A tryptophan sits in a loop of our target, next to an arginine and near a helix bearing two phenylalanines. Together they belong to the site we are looking at on A3D14_02765, a UPF0102 protein from unclassified Candidatus Saccharibacteria.

Here is the target: MTNFAHGRHAEAVAAEYLENEGYVVLEQNYRTRWCEIDIVAEKGKRVYFTEVKYRQTGAQGGGLDYITPQKLKQMKFAADFWVQDHGWTGDYTLAAIELSGPEYTVENCIFDL

And here is our first baseline, an 84-residue minibinder: QELSPAERILEYLEMLDELRDGYERRVKKAKDKEGMKKIAKLFLKIALELIKDIIEEMDELKESGGGGKKKKKKKKKKKKKKKQ

Here is the predicted structure of the unmutated complex.
Amino acid sequence: MTNFAHGRHAEAVAAEYLENEGYVVLEQNYRTRWCEIDIVAEKGKRVYFTEVKYRQTGAQGGGLDYITPQKLKQMKFAADFWVQDHGWTGDYTLAAIELSGPEYTVENCIFDL
Amino acid sequence: QELSPAERILEYLEMLDELRDGYERRVKKAKDKEGMKKIAKLFLKIALELIKDIIEEMDELKESGGGGKKKKKKKKKKKKKKKQ
């Protein structure tokens, strides 16, 4: 996990980015016993369970490589649990946003992990 | 960092337990039979995925036990030969 202060700010920046892109942020820091989803957002009757990663160095590419198959399974479960818990009947998917540098620049954004 | 197959099985079992707790809570609040049916179908869908994951990890335990052999490649090759 990234530095707590950077992680919290990165999440705030990512949430604002999503809102500017037309998403509605439904909640942040959704927790199950085994996983946390940084941002839960909706657009077009589709829910996006979004992981946010911050890197202090603006190195290109590979920033989302930390999302291992195991991490994906944990995210998938948390999304499924959220859907069960909220009775959501629409579509949903996993997403990731990478931010970097002192300006928290959006470096990479993947919808449909 | 990376969990072992045995550790992943334990994690999936705990996920099943958490899912069951949520299911029970939802069923108690269900207002009609149609709602109960939807709750049960979603629970079963997710539970089956977790069970498949557990079975896959159990197969990995057998393949990786002690030796670290590349037996998976031989299994895959045998399956392709069956389609000859």

Every structure and binding change here is computed, and none comes from the lab.

We begin with R26L, in the binder's first helix, where the arginine hydrogen-bonds to the backbone of target Q84. Computed against the baseline, this mutation is strongly negative for binding. The mutant cannot be placed reliably on the target, which suggests that this bond, impossible for a leucine side chain, helps anchor it.

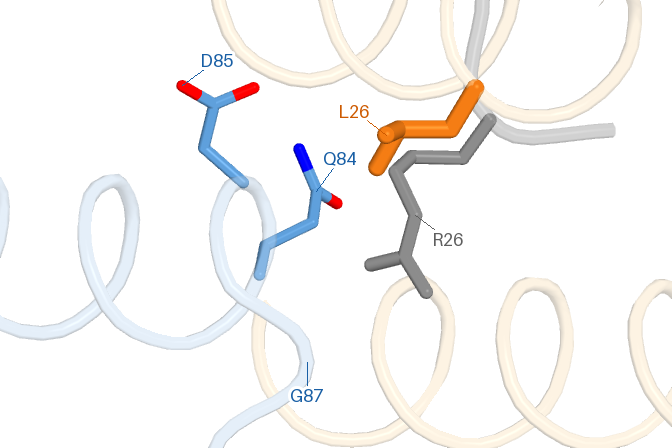
R26L is shown near target Q84, D85 and G87, with the old side chain gray, the new one orange and target residues blue. Dashes in these pictures mark polar contacts in a single prediction; the text follows the consensus of the predictions, so the two can differ.

Next come M15Q and I46L together. Binder M15 rests against target W34, Q74 and F77, while I46, in the second helix, meets target D80. The pair likely makes a far looser binder. No convincing bound arrangement emerges. A polar glutamine may suit those aromatic rings poorly, but either mutation could be responsible.

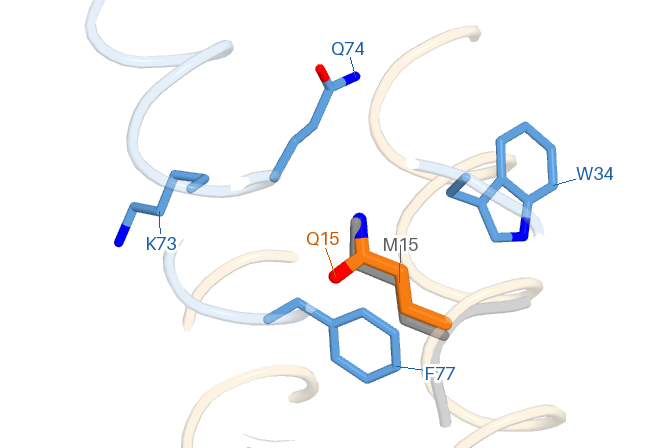
M15Q is overlaid on the baseline pose, beside target W34, K73, Q74 and F77.

Now take D21I, which replaces a first-helix aspartate salt-bridged to target R33. Edited this way, the binder is predicted to bind much more strongly. The isoleucine makes no lasting target contact, but R33 changes partners, losing binder D17 and forming salt bridges with E14 and E18. E18 also moves from target F77 and F81 to W34. Perhaps thinning a crowd of acids lets R33 pair more favorably. This mutant becomes the baseline.

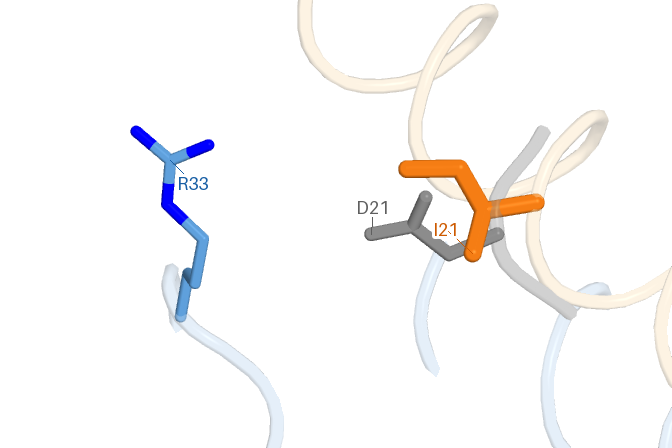
D21I is shown with target R33.

One position along, G22L gives a side chain to a glycine that only grazes target F81 and Q84. The prediction is that this may render the binder less potent. Leucine does settle against target F81, Q84 and D85, but binder L19 loses its backbone hydrogen bond to Q84. The added bulk may cost more than it earns.

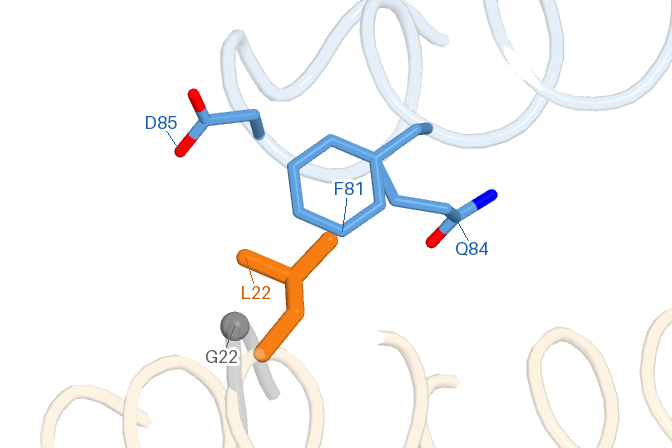
G22L appears beside target F81, Q84 and D85.

What about L19F? Besides making that backbone bond, the leucine lies against target F77, F81 and Q84. As a result of this mutation, predicted affinity is lost. Phenylalanine keeps the bond and touches target D80 and F81, but the binder shifts, and its E11 and M15 lose target Q74. The ring is probably too bulky for the original fit.

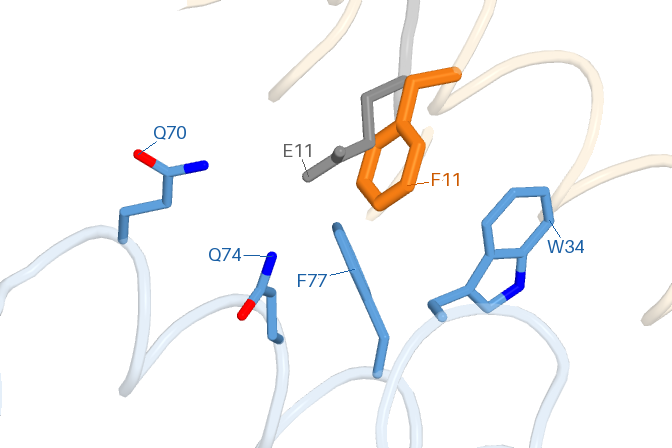
L19F is drawn among target F77, D80, F81 and Q84.

E11F changes a first-helix glutamate that leans on target W34 and hydrogen-bonds to Q70 and Q74. In this mutant, modelled recognition of the target is far poorer than in the baseline. Phenylalanine retains only W34, and binder M15 also loses Q74. A rigid ring seems a poor way to reach that glutamine.

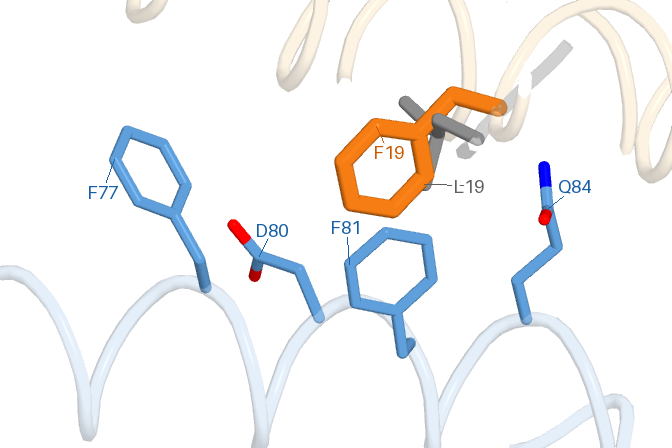
E11F is shown with target W34, Q70, Q74 and F77.

Now we combine E14D with M15Q. Binder E14 forms a salt bridge with target R33, and M15 touches target W34, Q74 and F77. The computed comparison is negative for binding. Aspartate keeps the bridge and adds W34, while glutamine keeps the aromatics but drops Q74. Losing methionine's packing may be the cost, though the pair cannot establish that.

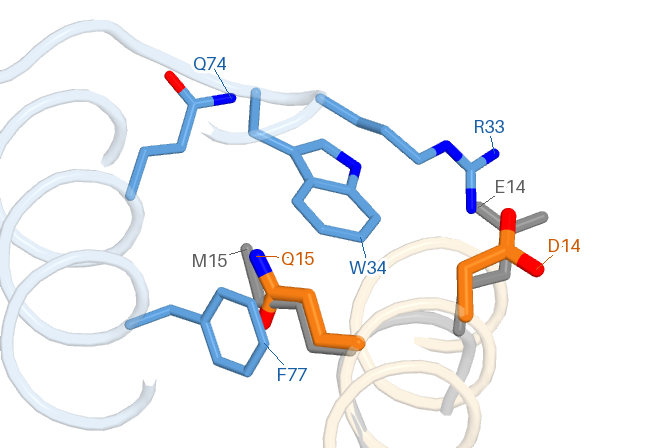
E14D and M15Q appear with target R33, W34, Q74 and F77.

Over on the second helix, L42N replaces a leucine nestled against target Q84 and G87. It likely leaves us with a much looser binder. Asparagine only brushes Q84, and despite some new contacts elsewhere, binder L19 loses target F81 and its bond to Q84. Nonpolar bulk here plausibly steadies this end of the interface.

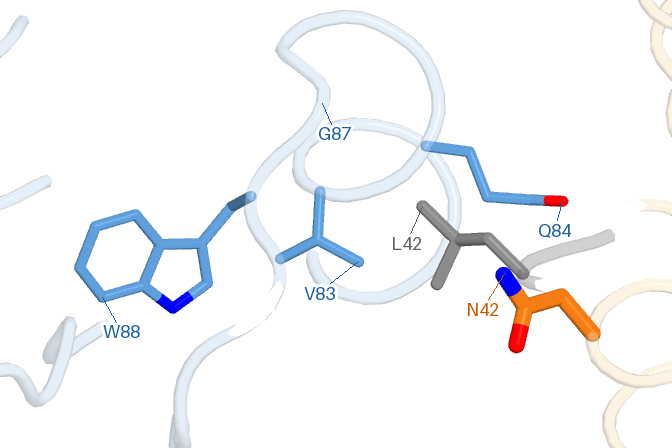
L42N is drawn near target V83, Q84, G87 and W88.

R20K and L50Q change a residue in each helix, neither in steady contact with the target in this baseline. With both, the binder is expected to bind less strongly. Lysine stays unengaged and glutamine hydrogen-bonds to target D80, but the salt bridges from binder E49 and D53 to target K76 and K73 disappear. That may be an unfavorable trade.

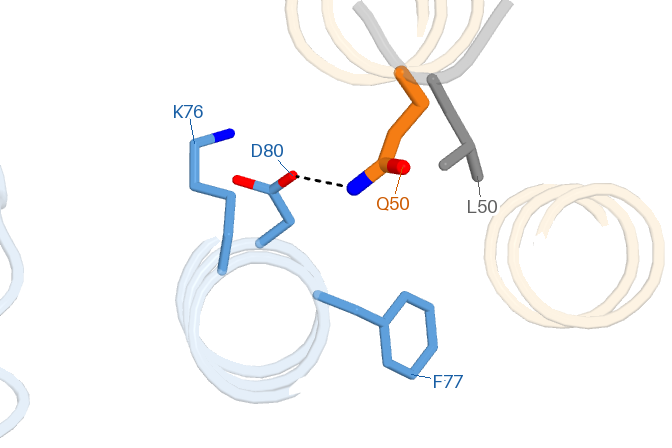
L50Q is shown beside target K76, F77 and D80.

Then we have E11M with M15R. Both old residues contact target W34 and Q74, with E11 also reaching Q70 and M15 reaching F77. By prediction, these mutations may render the binder far less potent. We get no dependable pose to inspect. One possibility is that arginine's charge is unwelcome against the aromatic surface and nearby target K73.

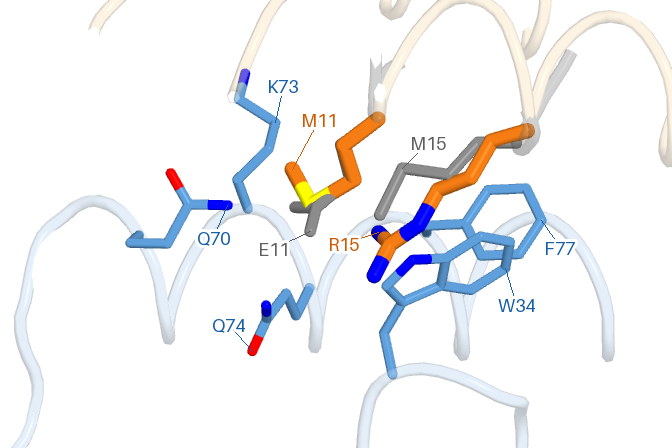
E11M and M15R are overlaid on the baseline pose, with target W34, Q70, K73, Q74 and F77.

E49I removes a second-helix glutamate that pairs with target K76 but also sits near the like charge of target D80. The result is a large loss of predicted affinity. The mutant finds no well-defined position, so the attraction to K76 presumably matters more than the repulsion from D80.

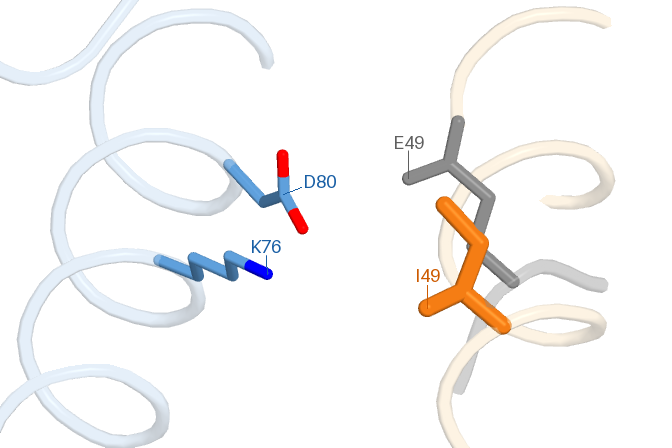
E49I appears with target K76 and D80.

Back on the first helix, E18I replaces a glutamate that touches target R33 and W34 and salt-bridges the arginine. Here, computed recognition is poorer than in the baseline. Isoleucine contacts target W34 and F81, but that greasy packing apparently fails to repay the loss of R33.

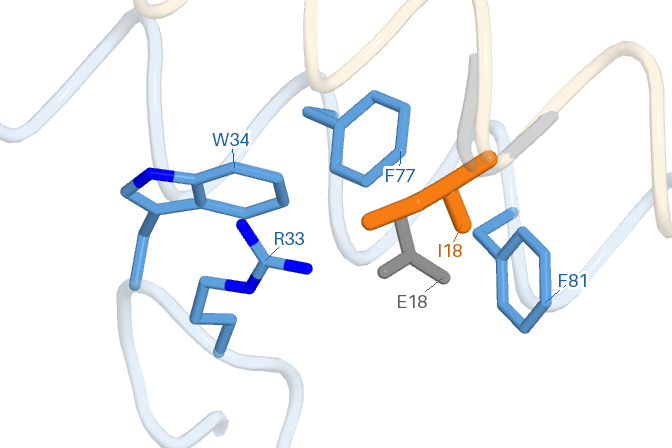
E18I is drawn with target R33, W34, F77 and F81.

Consider R8H with E14K. Binder R8 rests on target Q70, and E14 pairs with target R33. Computed against the baseline, the combination is sharply negative for binding. Histidine hydrogen-bonds to target K73 and lysine lies on W34, but position 14's salt bridge is gone, as are contacts with target Q74 and binder D53's bridge to K73. Reversing the charge beside R33 is a plausible contributor.

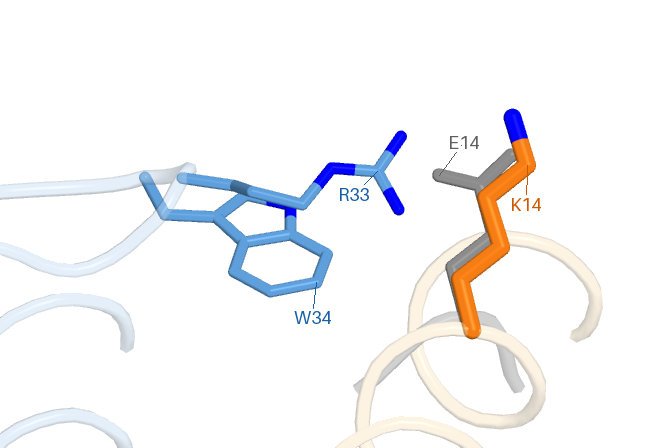
E14K is shown beside target R33 and W34.

Now we pair E11M with E14D. Recall that binder E11 contacts target W34, Q70 and Q74, while E14 bridges to R33. This combination likely makes a tighter binder. Methionine lies against W34 and Q74. Aspartate keeps the bridge, adds a backbone hydrogen bond to R33, and both touches and hydrogen-bonds to W34. Binder D17 takes over E18's bridge to R33, and binder Q1 and L3 gain backbone bonds to target Q70.

Each mutation fared worse earlier alongside a change at M15, which hints that M15 is worth keeping. Neither is tested alone, so we cannot divide the credit. Both join the baseline.

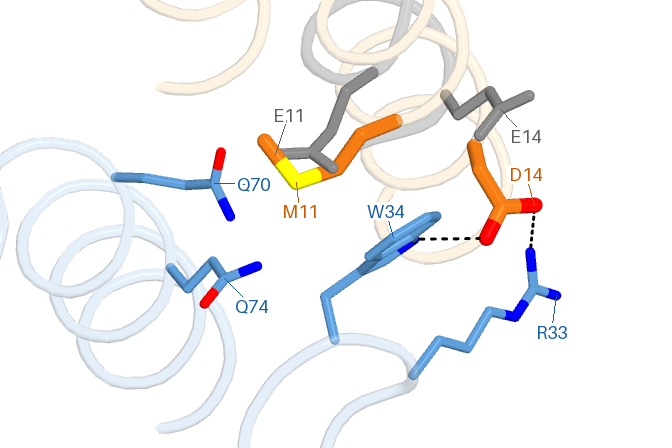
E11M and E14D appear with target R33, W34, Q70 and Q74.

From there, D14T replaces the aspartate that engages target R33 and W34. So mutated, the binder is predicted to bind much less strongly. Threonine still touches both, but the salt bridge and hydrogen bonds vanish, and binder D17 loses R33 too. This position seems to need a carboxylate.

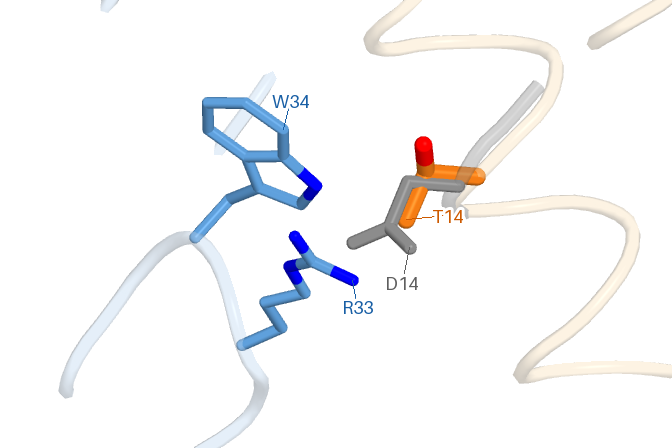
D14T is drawn beside target R33 and W34.

E18G comes paired with F43I. In this baseline, binder E18 spans target T32, R33, F77 and F81 and hydrogen-bonds to the R33 backbone, while F43, on the second helix, scarcely reaches target Q84. In this mutant, predicted recognition is far poorer. Isoleucine now rests on Q84, but glycine only skims the site, and binder M11 and L19 lose target W34 and Q84 respectively. Glycine may both leave a gap and loosen the helix, though its effect is not isolated.

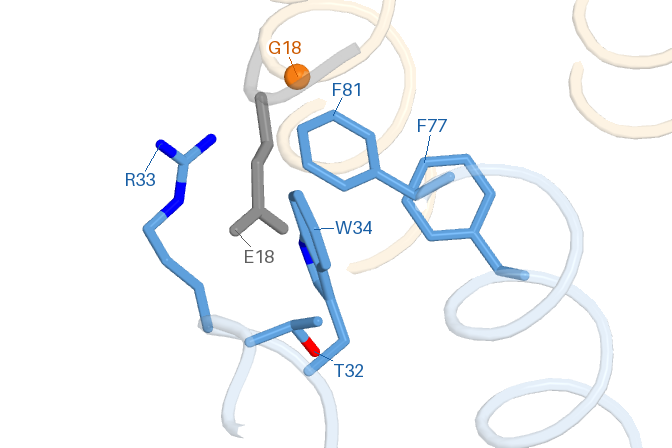
E18G is shown with target T32, R33, W34, F77 and F81.

The best design overall therefore carries E11M, E14D and D21I, and is predicted to bind far better than the start, with a confidently modelled interface.

Here is its sequence: QELSPAERILMYLDMLDELRIGYERRVKKAKDKEGMKKIAKLFLKIALELIKDIIEEMDELKESGGGGKKKKKKKKKKKKKKKQ

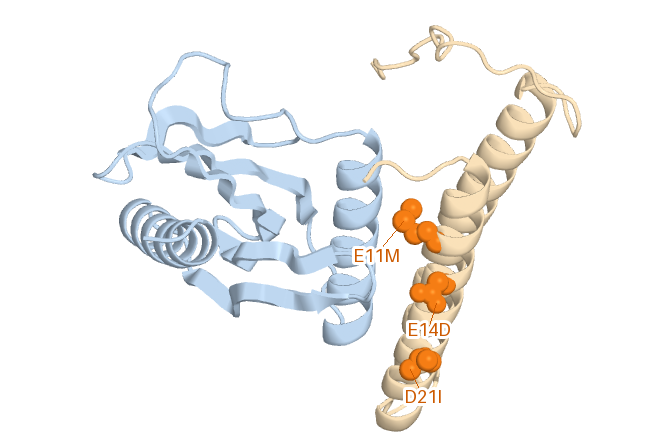
The final complex has the target in pale blue and the binder in pale orange, with side chains that differ from the start as orange spheres.

So what does this target want? At its R33 and W34 loop, the predictions favor acids at binder positions 14 and 18, with isoleucine preferred to another acid at 21. Across target W34, Q74 and F77, they favor flexible nonpolar side chains: methionine at 15, leucine at 19, and methionine at 11 when paired with aspartate at 14. Around target Q84, they favor keeping binder R26 and L42, and opposite target K76 and K73, the acids E49 and D53. They argue against phenylalanine at 11 or 19, added bulk at 22, a small polar residue at 42 and, more tentatively, polar or charged replacements at 15 or glutamine at 50.